Researcher: The target is the bacterial addiction module toxin RelE: MIDMDFKIVYYKDNSGELPVEEFLIRLRRTNNPLAGQAFKGIEKLRNRAYHREPLSKYLEPGLWELRIQAGNNILRVIYTFVKGQVIILLHVFAKKQQKTPVGELEIARKRLRELKEREKL

The starting minibinder is: DFDEELKELSYEELADLFESFVDDVEELEENFERYLKENKKPDKEDVELFINGFISRFDVLKRIRKQMIKVKKAQ

Modeller: All structures and effects here come from comparing computed predictions, not from measurement.

Researcher: What does glycine in place of Ser56 do in the binder's third helix?

Modeller: The modelled interaction gets much weaker. Ser56 rests against the target's Glu53, whereas the glycine design has no reliable placement. Glycine removes the side chain and may also loosen the helix.

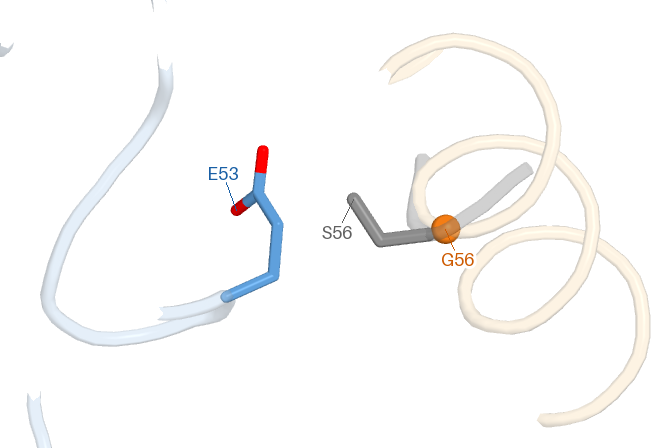
Glycine (orange) in place of Ser56 (gray), overlaid on the reference pose beside target Glu53 (blue). These views use one predicted model apiece and draw its polar contacts as dashes; the text goes by what most predictions agree on, which may be fewer bonds.

Researcher: And aspartate in place of Phe2, in the first helix?

Modeller: It ranks worse. Both residues touch the target's Pro54, but an aromatic ring probably suits that nonpolar surface better. Elsewhere, binder Ser20 and Asp24 gain polar contacts with target arginines, while binder Glu27 loses its hydrogen bond to the backbone of target Thr100.

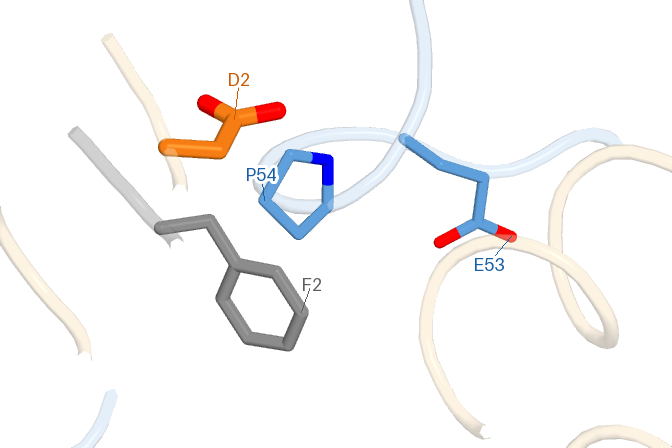
Aspartate in place of Phe2, with target Glu53 and Pro54.

Researcher: What about glutamate in place of Ser20 and valine in place of Arg34 in the second helix, plus lysine in place of Glu48 in the third?

Modeller: The predicted effect is positive, and this design becomes the reference. Ser20 lay against target Gln98, whereas Glu20 forms salt bridges with target Arg67 and Arg76. Val34 gives up a bridge to target Glu60 but removes a positive charge near target Arg109. Position 48 makes no lasting contact either way, and binder Phe21 and Asp24 let go of Arg67. Better charge matching is plausible, though no single mutation can take the credit.

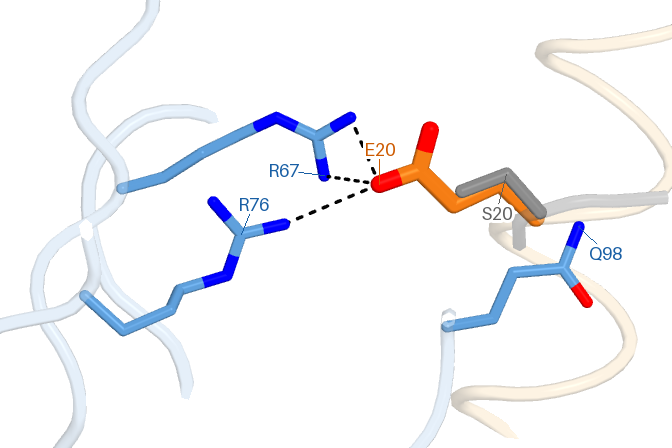
Glutamate in place of Ser20, with target Arg67, Arg76 and Gln98.

Researcher: How does aspartate in place of Glu27 fare, in the second helix?

Modeller: It is predicted to impair binding. Glu27 pairs with the target's Lys57, leans on its Lys99 and hydrogen-bonds to its Thr100 backbone. Aspartate only grazes Thr100. It keeps the charge but is one carbon shorter, so reach seems to matter.

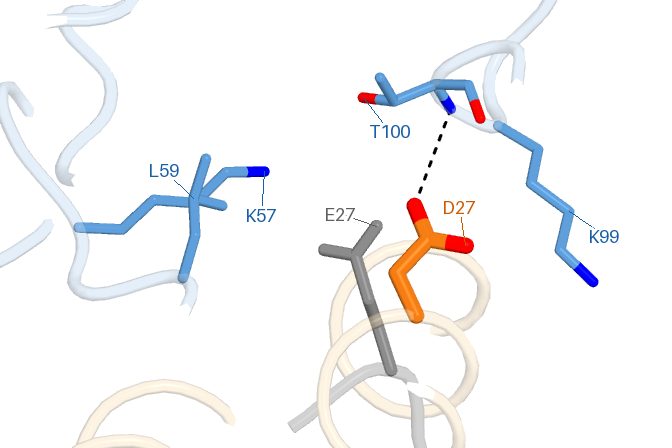
Aspartate in place of Glu27, with target Lys57, Lys99 and Thr100.

Researcher: And glutamate in place of Asp24, one turn earlier?

Modeller: That ranks far worse. Asp24 forms a salt bridge with target Lys57 while sitting near the negative target Glu53. With glutamate, the binder's position becomes uncertain. A longer acid may fit poorly between those charges.

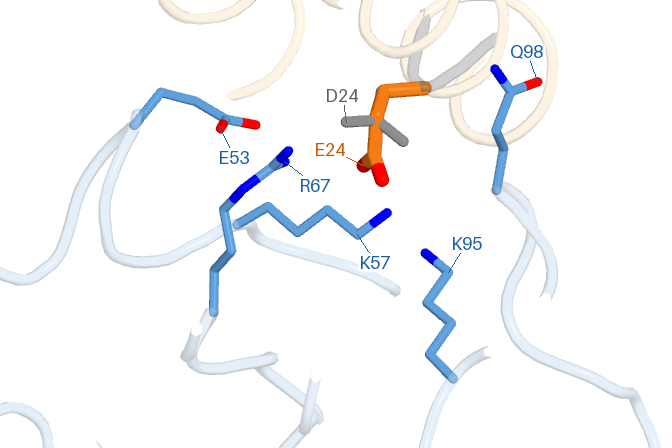
Glutamate in place of Asp24, overlaid on the reference pose with target Glu53, Lys57 and Arg67.

Researcher: What happens with tyrosine in place of Glu20?

Modeller: The predicted effect is strongly negative, and no dependable complex emerges. A neutral ring cannot reproduce the salt bridges to target Arg67 and Arg76, and its bulk may be hard to accommodate.

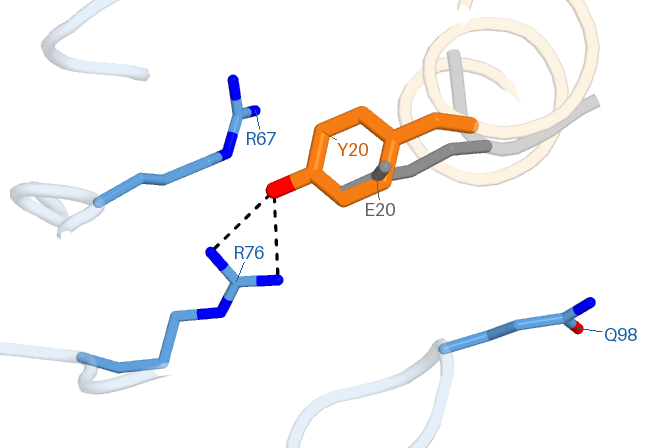
Tyrosine in place of Glu20, with target Arg67, Arg76 and Gln98.

Researcher: How about aspartate in place of Glu20, valine in place of Pro42 and tyrosine in place of Phe50?

Modeller: Together they are predicted to be very damaging, leaving the docking unresolved. The shorter acid might miss the target's arginines. Pro42 has no stable target contact but may shape its loop. Phe50, in the third helix, lies against target Tyr58, Glu60 and Pro61, where an added hydroxyl might not fit. These effects cannot be separated.

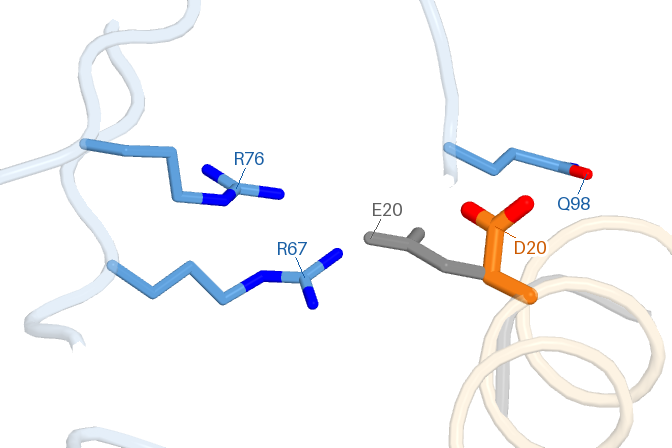
Aspartate in place of Glu20, overlaid on the reference pose with target Arg67, Arg76 and Gln98.

Researcher: What does alanine in place of Asp24 do?

Modeller: It makes the modelled interaction far weaker, with no trustworthy arrangement of the two proteins. Alanine removes the like charge near target Glu53, but also the bridge to target Lys57. Since glutamate fares badly too, this position appears to need both aspartate's charge and its length.

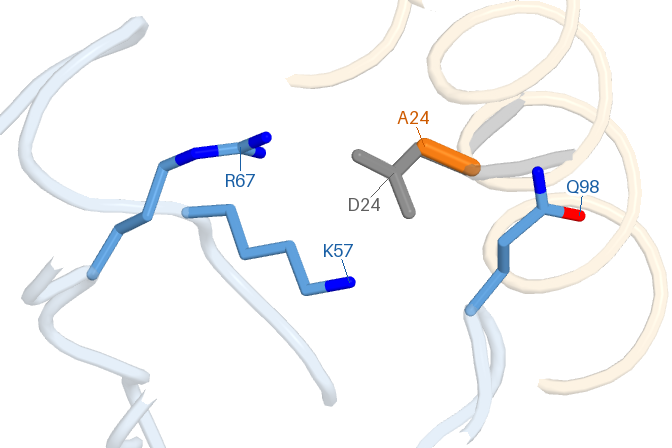
Alanine in place of Asp24, overlaid on the reference pose with target Lys57, Arg67 and Gln98.

Researcher: And tryptophan in place of Phe2, threonine in place of Glu27 and isoleucine in place of Val60?

Modeller: This design ranks much worse and cannot be placed with confidence. In the reference, Phe2 meets target Pro54, and Val60, in the third helix, just brushes target Glu53. Both become bulkier, while threonine lacks the charge and reach Glu27 uses at target Lys57. That loss would fit the Asp27 result, but any of the three could contribute.

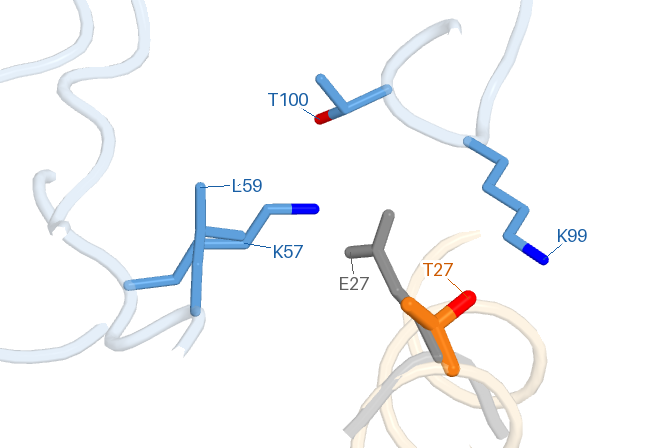
Threonine in place of Glu27, overlaid on the reference pose with target Lys57, Lys99 and Thr100.

Researcher: What about glutamine in place of Leu49, in the third helix?

Modeller: It is predicted to be advantageous and joins the reference. Leucine contacts the target's Tyr58 and Trp64, while glutamine keeps only Tyr58. A polar side chain may suit a partly exposed spot, but the contacts do not explain the gain.

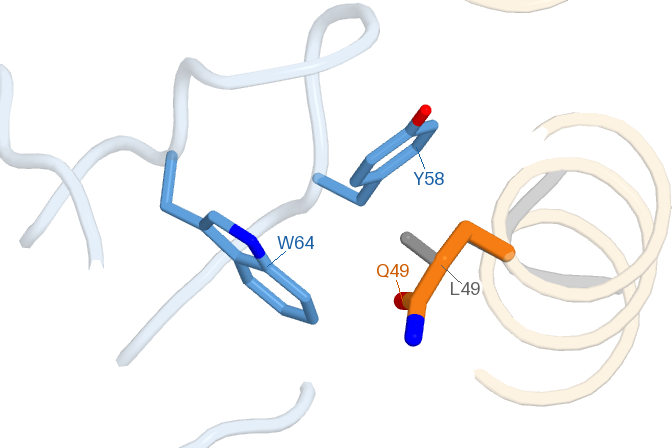
Glutamine in place of Leu49, with target Tyr58 and Trp64.

Researcher: How does proline in place of Glu20 fare?

Modeller: It is predicted to impair binding severely. In the current reference, Glu20 bridges to target Arg67 and touches target Gln98, but the proline design finds no convincing position. Proline removes the charge and, lacking a backbone amide hydrogen, probably disturbs the second helix.

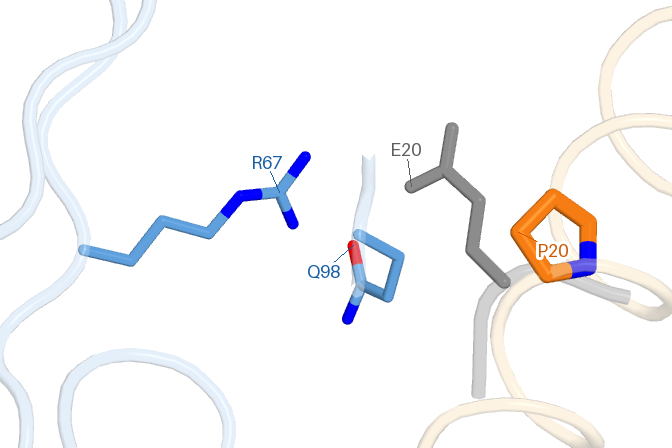
Proline in place of Glu20, overlaid on the reference pose with target Arg67 and Gln98.

Researcher: What happens with glutamate in place of Phe50, alanine in place of Ser56 and glutamine in place of Arg57, all in the third helix?

Modeller: The modelled interaction gets much weaker, and its geometry is uncertain. Glutamate puts a negative charge where Phe50 meets target Tyr58, Glu60 and Pro61. Alanine lacks the hydroxyl of Ser56, a residue that now hydrogen-bonds to the backbone of target Glu53. Glutamine cannot keep Arg57's salt bridge to that same glutamate. Which change matters most is unclear.

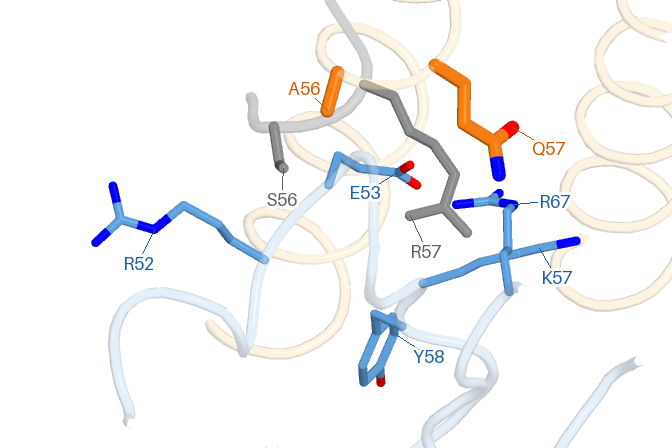
Glutamine in place of Arg57 and alanine in place of Ser56, with target Arg52, Glu53, Lys57 and Tyr58.

Researcher: And threonine in place of Asn31 in the second helix, with tyrosine in place of Asp46 and glutamine in place of Asp59 in the third?

Modeller: The predicted effect is large and negative. Position 31 trades a hydrogen bond to the backbone of target Leu59 for contact with target Glu60. Tyr46 touches target Pro61, as aspartate does, and Gln59 loses the salt bridge to target Arg52. The missing polar links are plausible causes, though neither is isolated.

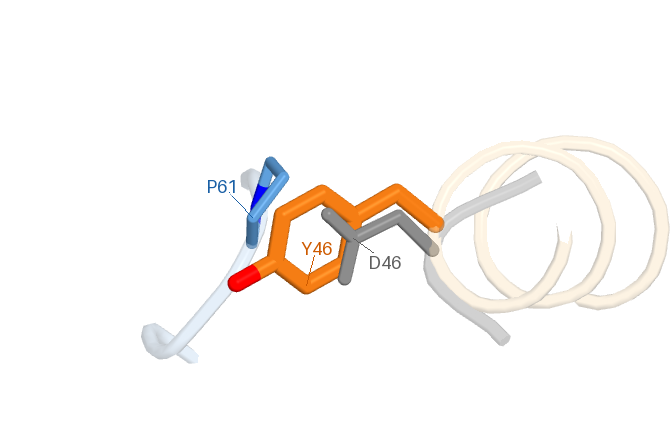
Tyrosine in place of Asp46, with target Pro61.

Researcher: What does phenylalanine in place of Leu28 do, in the second helix?

Modeller: It is predicted to be highly damaging. Leu28 nestles against target Tyr58, and with phenylalanine no credible binding mode appears. Both are hydrophobic, so the ring's size or shape is the likely problem.

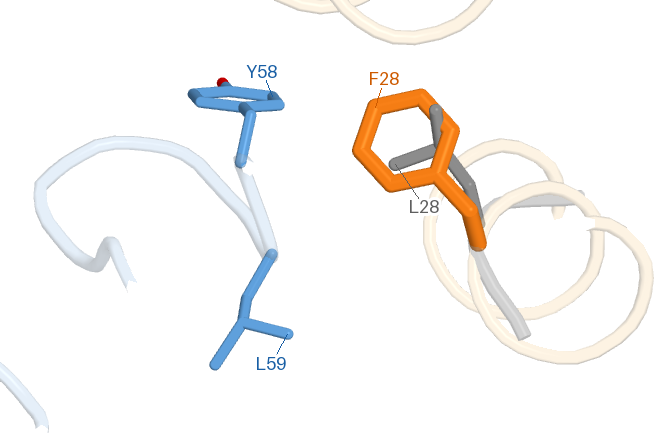
Phenylalanine in place of Leu28, overlaid on the reference pose with target Tyr58 and Leu59.

Researcher: How about leucine in place of Arg57?

Modeller: That is predicted to improve binding, and it is carried forward. Arginine touches the target's Glu53 and Lys57, with a salt bridge to the former and a hydrogen bond to the target's Tyr58 backbone. Leucine keeps only the packing against Glu53, while binder Val60 gains contact with target Pro54. A compact nonpolar residue may let the helix settle well enough to outweigh the lost polar bonds.

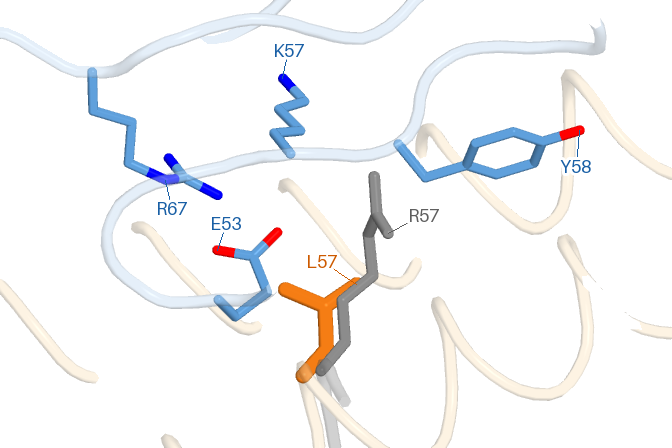
Leucine in place of Arg57, with target Glu53, Lys57 and Tyr58.

Researcher: And leucine in place of Phe21, in the second helix?

Modeller: It ranks far worse. In this reference Phe21 again lies against target Arg67, whereas leucine only skims that residue and target Glu53. Binder Asp23 also loses contact with target Gln98, and binder Asp24 comes close to the like charge of Glu53. An aromatic face probably suits arginine's flat, positive group better.

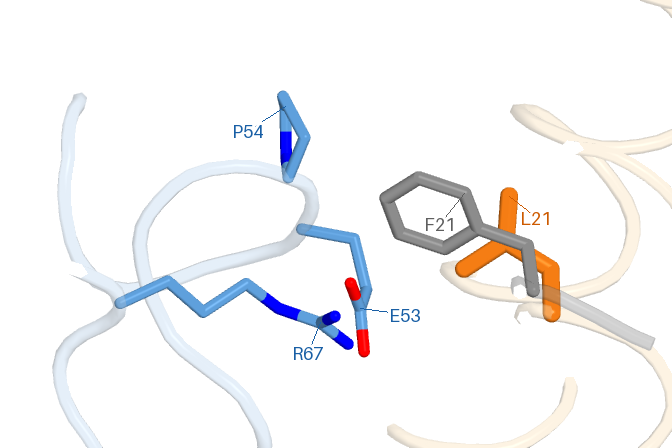
Leucine in place of Phe21, with target Glu53, Pro54 and Arg67.

Researcher: Which design is best overall?

Modeller: The one carrying Glu20, Val34, Lys48, Gln49 and Leu57. It ranks far better than the start, and its interface is confidently predicted: DFDEELKELSYEELADLFEEFVDDVEELEENFEVYLKENKKPDKEDVKQFINGFISLFDVLKRIRKQMIKVKKAQ

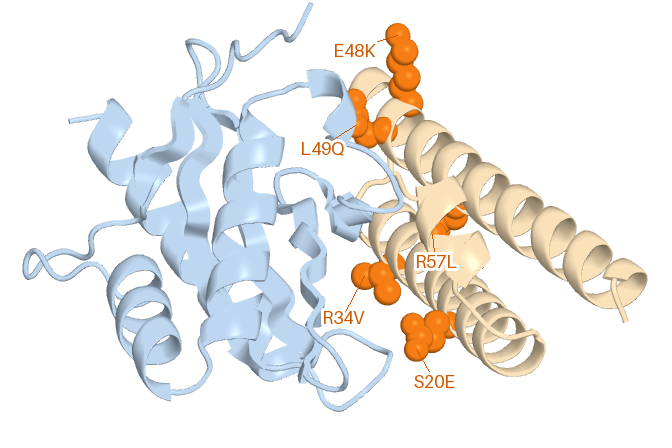
The final complex, with the target pale blue, the binder pale orange and side chains that differ from the start as orange spheres.

Researcher: What does this target want from a binder?

Modeller: Along the binder's second helix, the predictions favor acids of the right length: Asp24 pairing with target Lys57 and Arg67, and Glu27 reaching target Lys57 and the Thr100 backbone. Beside them, they favor aromatic Phe21 against target Arg67 and aliphatic Leu28 against target Tyr58. At binder position 20, glutamate is preferred to tyrosine or proline, although it holds no steady contact in the final model.

On the third helix, they favor Gln49 at target Tyr58, and small polar Ser56 and nonpolar Leu57 at target Glu53. Binder Phe2 covers target Pro54 from the first helix. Binder Asn31, Phe50 and Asp59 also look worth keeping, though that evidence comes only from combined mutations.

The predictions argue against glycine or proline at the helical sites tried, a ring at binder position 28, an acid facing target Pro54, and resizing the acids at 24 and 27 even when their charge is preserved.